# Nanobody variants against YtxJ

The target was the bacillithiol system redox-active protein YtxJ from a Planctomycetota bacterium.

Target sequence: MPRSRAAAKLRGMTTRRITTKHEYEASFQAPLFLLFKHSPTCPISARAFREYEIFAAAHADVPTAWVHVIDERPLARDASARTGVEHQSPQALLLAHGKAVWNASHDAISRTSLAAACGAQRS

Starting nanobody, numbered sequentially along the chain: QVQLVESGGGLVQAGGSLRLSCAASGSIDNFFMIGWYRQAPGKQRELVAAIYIFGQIAYADSVKGRFTLSRDNAKNTVYLQMNSLKPEDTAVYYCNVVLSRSYWGQGTQVTVSS

Folding the sequences together gives this model.
């Protein structure tokens, strides 16, 4: 396990929050990246985020991070503009070379649907 | 403040190998992404290989199976092992570390002759 991953687990983190444009841009350069849009104070978003966290912990081979749809609103808006996927919250976007090849919102977000989407791209 | 120094570039025959190194001065333990980009003359810069904070590694399709990204944490250094090199791999290779900001090395030239 890489040192950075072990350090993150010791701090209780299972996912990374994007707070800067530099982190955000790096996520769009990846061959495959799962971007999650989250509003922590919204119960619907919180339920989907728990499913996302369970997925992320079980699938350490998929690069992923999340953006706060209120605090990082310019990044959340830009993700919709770049991908052409209408903004929703919560929303998961699976990015292949910066293009959304799969998305899900609200109750469609589950550990099962995330795993299926990522598996389809890797197989 | 982080400074990055690349080394290991040069001229090599097609089918040959090179190992690029990127030594970081300063802490990169809280990285979002560490990786290599390349830019060929007249082309846009493209991601070659990257490692993300939880250990995920991604490769460009054109280099999968030929290139390997690795780290030596004790030396604060990132490596790109490039095998089975092709003329289309000719480019300037840049080390990139993303923390809260993005840091870039000066680049190292890789030239693959046919």

All structures and effects reported here were computed by modelling the complex, and none was measured.

## 1. M33Q/F54G

In the starting binder, Met33 in CDR1 grazed target Ala26, and Phe54 in CDR2 lay against target Thr14, Thr15 and Arg16. The variant ranked far worse and was dropped. The pose shifted, leaving Gly54 loosely near target Ala60 and Asp61 and breaking binder Phe31's backbone hydrogen bond to target Arg16. Either change could have been responsible.

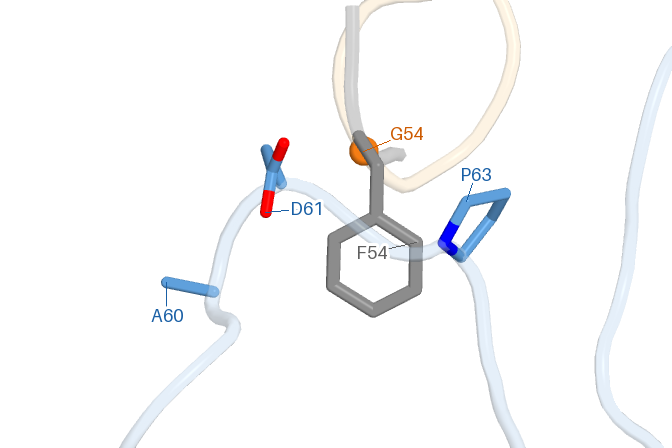
F54G near target Ala60, Asp61 and Pro63, with the parent laid onto the new pose (old side chain gray, new orange, target residues blue). In every panel, a dashed line is a polar contact in that particular model; the description keeps to bonds found in a majority of the models.

## 2. I53G

Binder Ile53 in CDR2 rested against target Arg16. With glycine there, the modelled interface improved, and this variant became the parent. Gly53 made no steady contact and binder Gln56 lost target Ala60, so the contacts did not explain the gain. Glycine may have let the loop settle more easily.

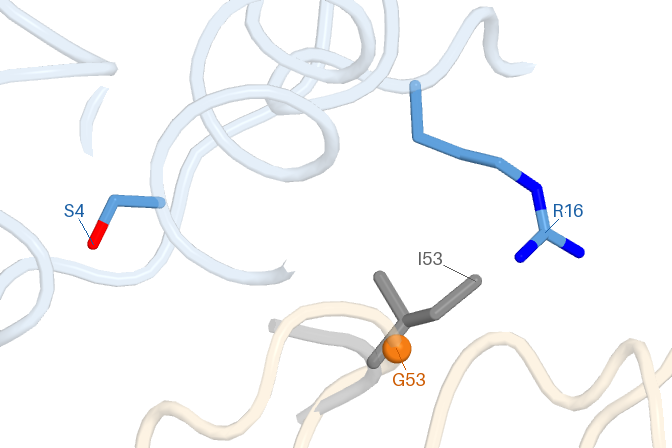
I53G with target Ser4 and Arg16.

## 3. F31M

Phe31 in the binder's CDR1 hydrogen-bonded to target Arg16 through its backbone. Methionine left the ranking essentially unchanged and was not kept. The bond persisted, suggesting that the ring was dispensable.

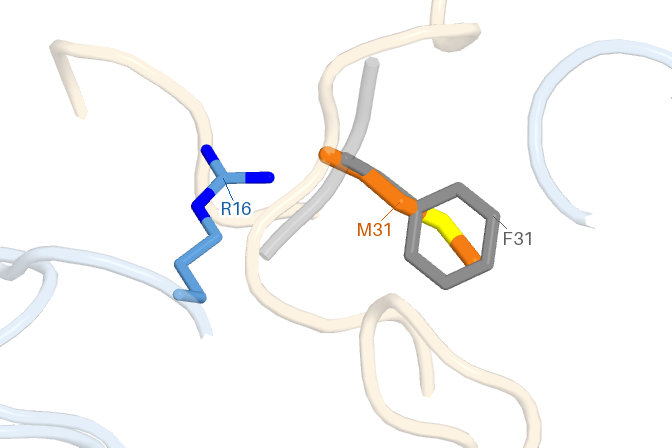
F31M with target Arg16.

## 4. M33T

Binder Met33 made only slight contact with target Ala26. Threonine was expected to hurt greatly, and the parent stayed. The variant could not be placed reliably on the target. A short, β-branched side chain may have supported the neighbouring loops poorly.

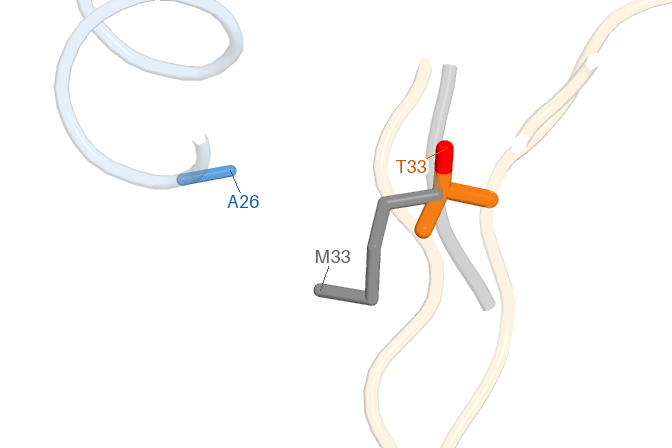
M33T with target Ala26, laid onto the parent's pose.

## 5. V98L/L99F

In CDR3, binder Val98 sat against target His22 and Glu23, while Leu99 brushed Thr20 and Glu23. The modelled interface deteriorated sharply, and the pair was discarded. Leu98 kept both partners, but binder Phe32 lost target Ala26 and binder Ser102 lost His22. The added bulk may have unsettled the fit along this helix.

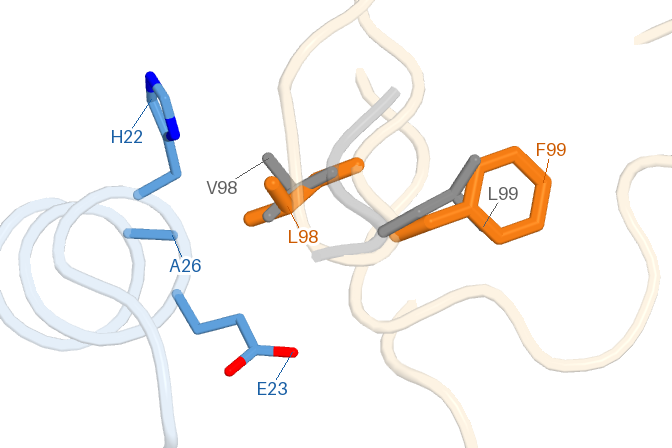
V98L/L99F with target His22, Glu23 and Ala26.

## 6. A58N/S100G

Binder Ala58 in CDR2 touched target Pro31, and the backbone of Ser100 in CDR3 hydrogen-bonded to target Thr20. This variant ranked level with the parent, which was retained. Asn58 additionally reached target Pro63, and Gly100 preserved the Thr20 bond, which apparently needed no side chain.

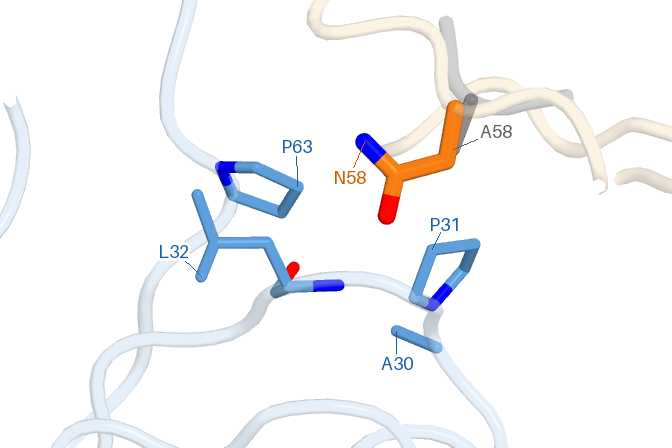
A58N with target Ala30, Pro31, Leu32 and Pro63.

## 7. I34M

Ile34 in the binder's CDR1 had no steady target contact. The change was expected to make little difference and was not adopted. Met34 likewise stayed clear of the target, probably facing the nanobody core.

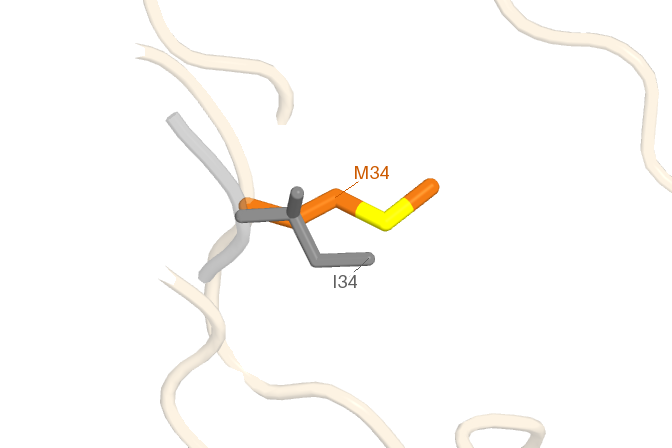
I34M, with no target residue close enough to draw.

## 8. F54G/I57F

Binder Phe54 lay along target Met13 to Arg16, whereas Ile57, also in CDR2, had no steady partner. The variant ranked better and replaced the parent. Gly54 only skimmed that stretch, but Phe57 formed a backbone-to-backbone hydrogen bond with target Ala60. Binder Gln56 and Tyr52 gained bonds to the backbones of target Thr14 and Ala26, respectively. Together, the changes appeared to trade ring packing for closer polar pairing.

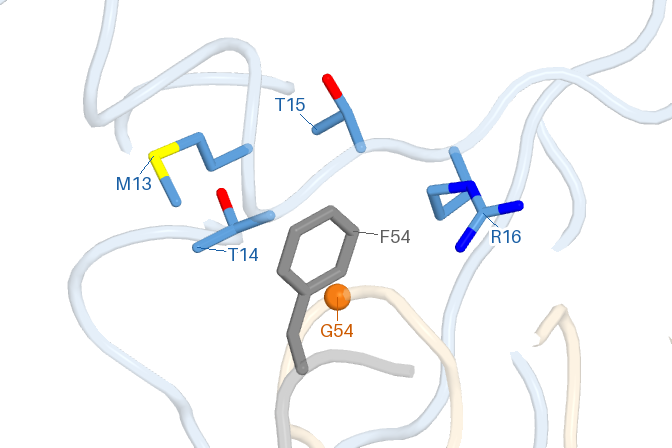
F54G with target Met13, Thr14, Thr15 and Arg16.

## 9. Y52V/A58Y

Binder Tyr52 in CDR2 packed against target Phe33 and Pro63 and bonded to the Ala26 backbone, while Ala58 grazed Ala30, Pro31 and Pro63. The pair was expected to hurt severely and was rejected. Val52 kept the packing but could not make the hydrogen bond, and Tyr58 pressed on both prolines. Binder framework residues Tyr37 and Leu47 lost target Gln29, and binder Gln56 lost its Thr14 bond. Moving the aromatic bulk may have misaligned this face.

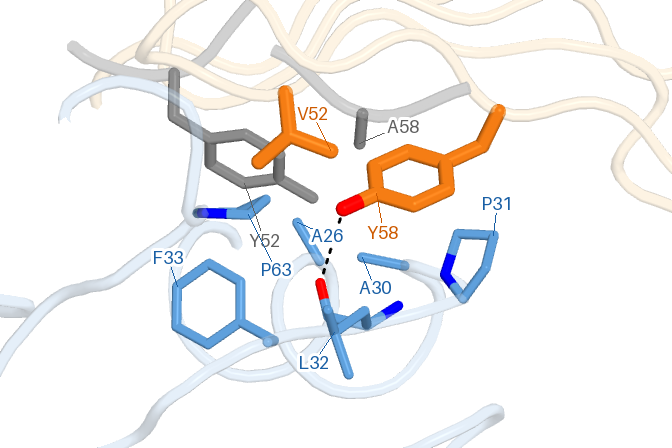
Y52V/A58Y with target Ala26, Pro31, Phe33 and Pro63.

## 10. V98I

Binder Val98 contacted target His22 and Glu23. With isoleucine the ranking barely moved, so valine stayed. Ile98 also reached target Ala26, but binder Phe32 and Tyr52 lost their contacts with it, perhaps cancelling any benefit.

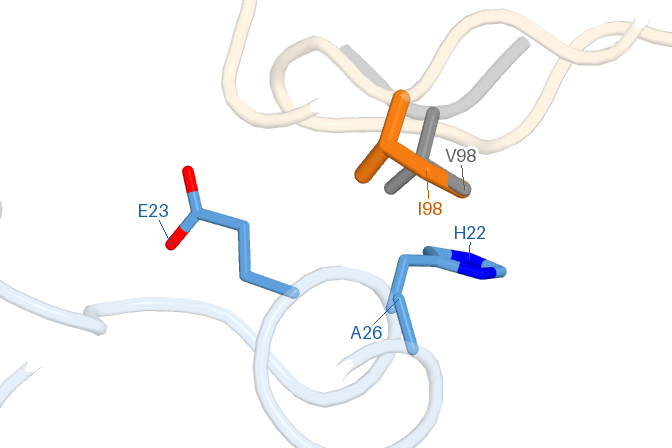
V98I with target His22, Glu23 and Ala26.

## 11. Y59R/V98N

Binder Tyr59 in CDR2 lightly touched target Pro31, and Val98 lay against His22 and Glu23. The modelled interface held steady, and neither change was carried forward. Arg59 remained peripheral, while Asn98 packed against His22 and bonded to its backbone. Binder Gly54 gained a backbone bond to target Thr14, possibly offset by the loss of bonds from binder Tyr52 and Ser100.

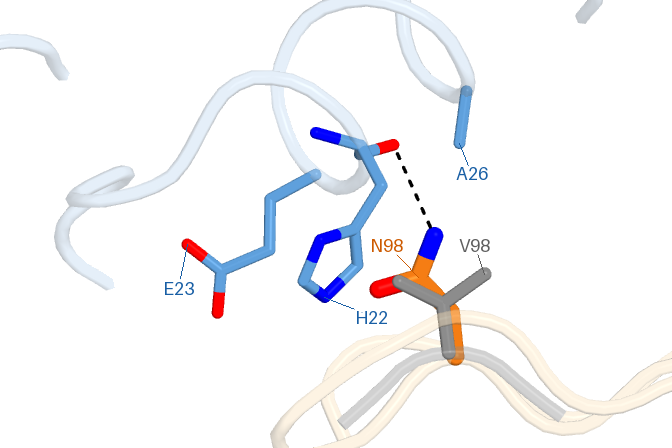
V98N with target His22, Glu23 and Ala26.

## 12. M33R/G53I

Binder Met33 skimmed target Ala26, and Gly53 skimmed Met13 and Arg16. This combination ranked far worse than the parent and was set aside. No dependable pose emerged. A long, charged arginine may have fitted poorly at position 33, although the restored isoleucine could also have contributed.

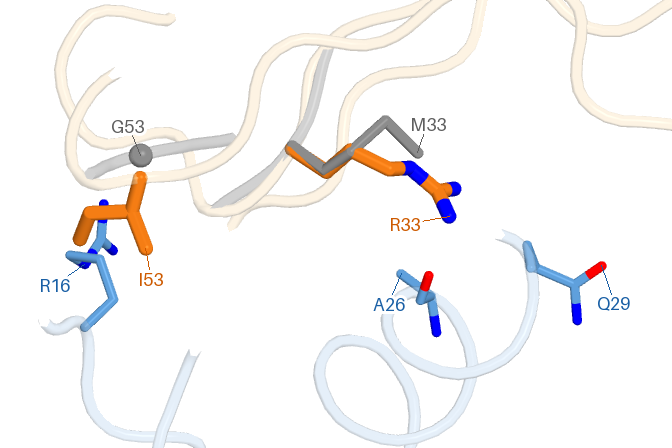
M33R/G53I with target Arg16, Ala26 and Gln29, laid onto the parent's pose.

## 13. G53I/G55D

In the binder's CDR2, Gly53 lay loosely against target Met13 and Arg16, and Gly55 against Ala60. The variant ranked about the same and was not pursued. The pose shifted, bringing Ile53 onto target Phe33 and Pro63 and leaving Asp55 without a steady partner. New hydrophobic packing may have compensated for lost framework contacts with target Gln29.

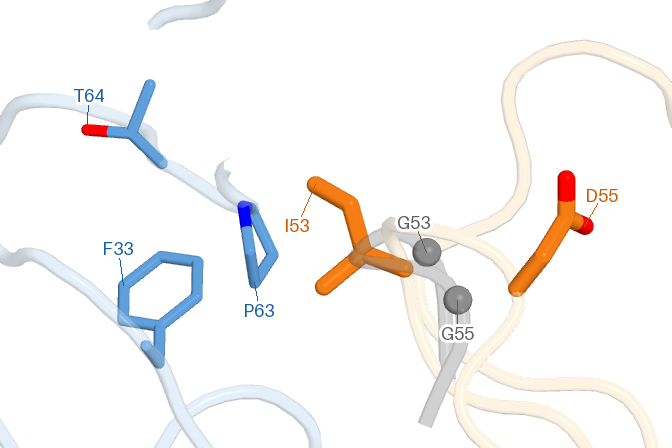
G53I/G55D with target Phe33, Pro63 and Thr64, the parent laid onto the new pose.

## 14. F32I/S100Q

Binder Phe32 in CDR1 nestled among target Ile18, Glu23, Ala26 and Ala65, and the Ser100 backbone bonded to Thr20. The modelled interface deteriorated drastically, so the parent stood. The binder had no reliable placement. Because position 100 had tolerated glycine, losing the ring from this largely hydrophobic patch was the likelier cause, though it was not tested alone.

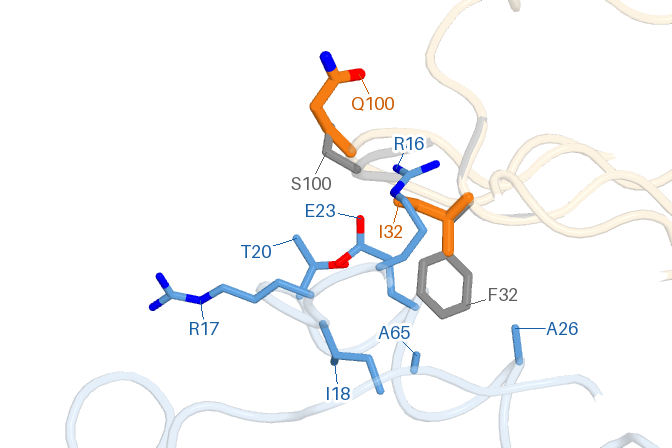
F32I/S100Q with target Ile18, Thr20, Glu23, Ala26 and Ala65, laid onto the parent's pose.

## 15. G54F

Binder Gly54 made light contact with target Met13, Thr14 and Arg16. Restoring phenylalanine was expected to hurt, and glycine was kept. The ring again packed along Met13 to Arg16, but the bonds from binder Gln56 to target Thr14 and from binder Phe57 to target Ala60 disappeared. In this parent, glycine was therefore favored, probably because it let the loop approach the target backbone.

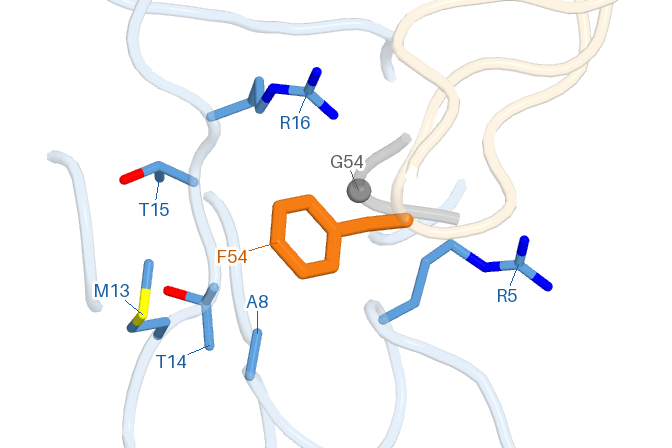
G54F with target Met13, Thr14, Thr15 and Arg16.

## 16. L99R/S100Y

Binder Leu99 grazed target Glu23, and Ser100 held its backbone bond to Thr20. No clear effect was expected, and the parent remained. Arg99 formed no salt bridge with Glu23. Tyr100 packed against Thr20 and used its backbone to bond to both Thr20 and Glu23, suggesting that this position had room for a large side chain but little need of one.

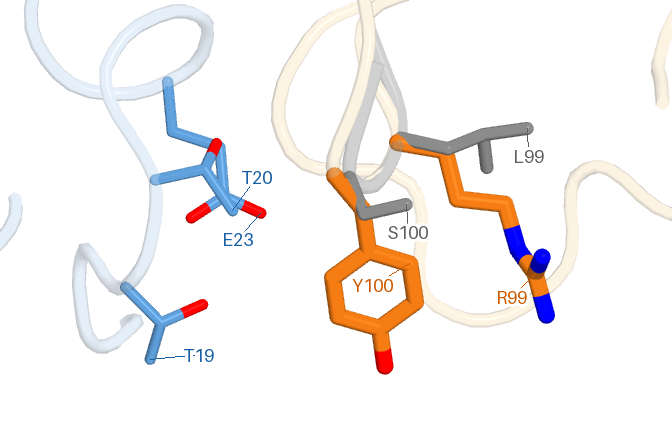
L99R/S100Y with target Thr19, Thr20 and Glu23.

## 17. R101G

Arg101 in the binder's CDR3 was in marginal contact with target His22. The glycine variant ranked alongside the parent and was not taken up. Gly101 stayed similarly close to His22, implying that the charged side chain contributed little.

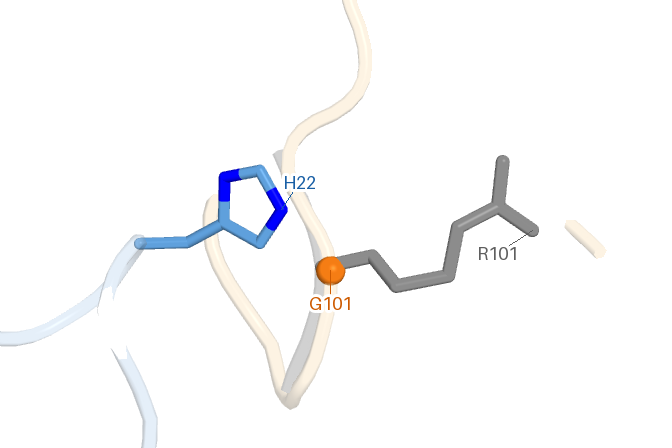
R101G with target His22.

## 18. M33Q/Y59R

Binder Met33 and Tyr59 lightly touched target Ala26 and Pro31, respectively. The modelled interface improved, and both changes were kept. The new side chains retained those light contacts. Elsewhere, binder Gly54 gained a backbone-to-backbone bond with target Thr14, binder Gln56 packed against Met13 and binder Phe57 against Ala60, although Phe32 and Tyr52 of the binder lost Ala26. The benefit was probably indirect, through the seating of CDR2, and could not be assigned to either change alone.

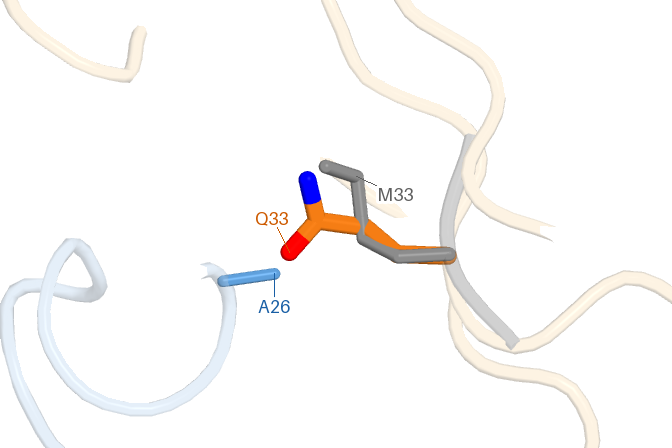
M33Q with target Ala26.

## Final design and target preferences

Variant 18 was the best design. It carried M33Q/I53G/F54G/I57F/Y59R and ranked far better than the start, with a confidently predicted interface.

Final sequence: QVQLVESGGGLVQAGGSLRLSCAASGSIDNFFQIGWYRQAPGKQRELVAAIYGGGQFARADSVKGRFTLSRDNAKNTVYLQMNSLKPEDTAVYYCNVVLSRSYWGQGTQVTVSS

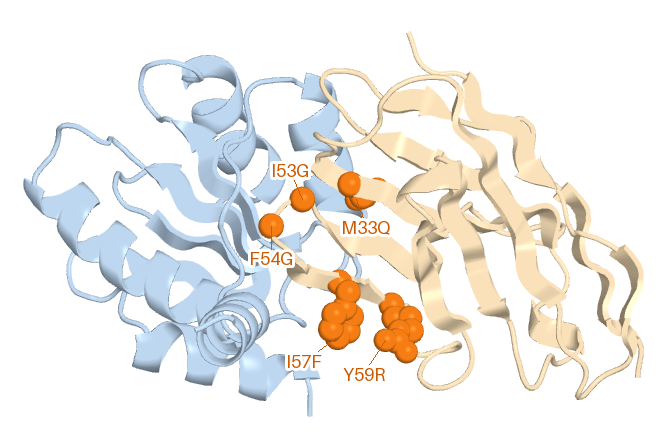
The final complex, with the target pale blue, the binder pale orange and side chains that differ from the start as orange spheres.

The predictions favored an aromatic residue at binder position 32, covering target Arg16, Ile18, Glu23 and Ala65, and tyrosine at 52, against target Phe33 and Pro63. Evidence for both came from paired changes. In CDR2, they favored glycines at 53 and 54, with Gly54 and Gln56 bonding to the backbone of target Thr14 and Phe57 to that of Ala60. Framework Tyr37 and Leu47 met target Gln29 and Ala30.

Against target His22, binder position 98 accepted valine, isoleucine or, alongside Arg59, asparagine. Binder positions 31 and 100 bonded to target Arg16 and Thr20 through their backbones and tolerated other side chains.

Binder position 33 was sensitive despite its slight contact. It suited methionine or, in the final context, glutamine, whereas threonine and possibly arginine were best avoided. The predictions also disfavored leucine and phenylalanine together at 98 and 99, and a ring at 54 once Phe57 was present. Overall, they favored a CDR2 that paired closely with the target backbone over one that simply added packing.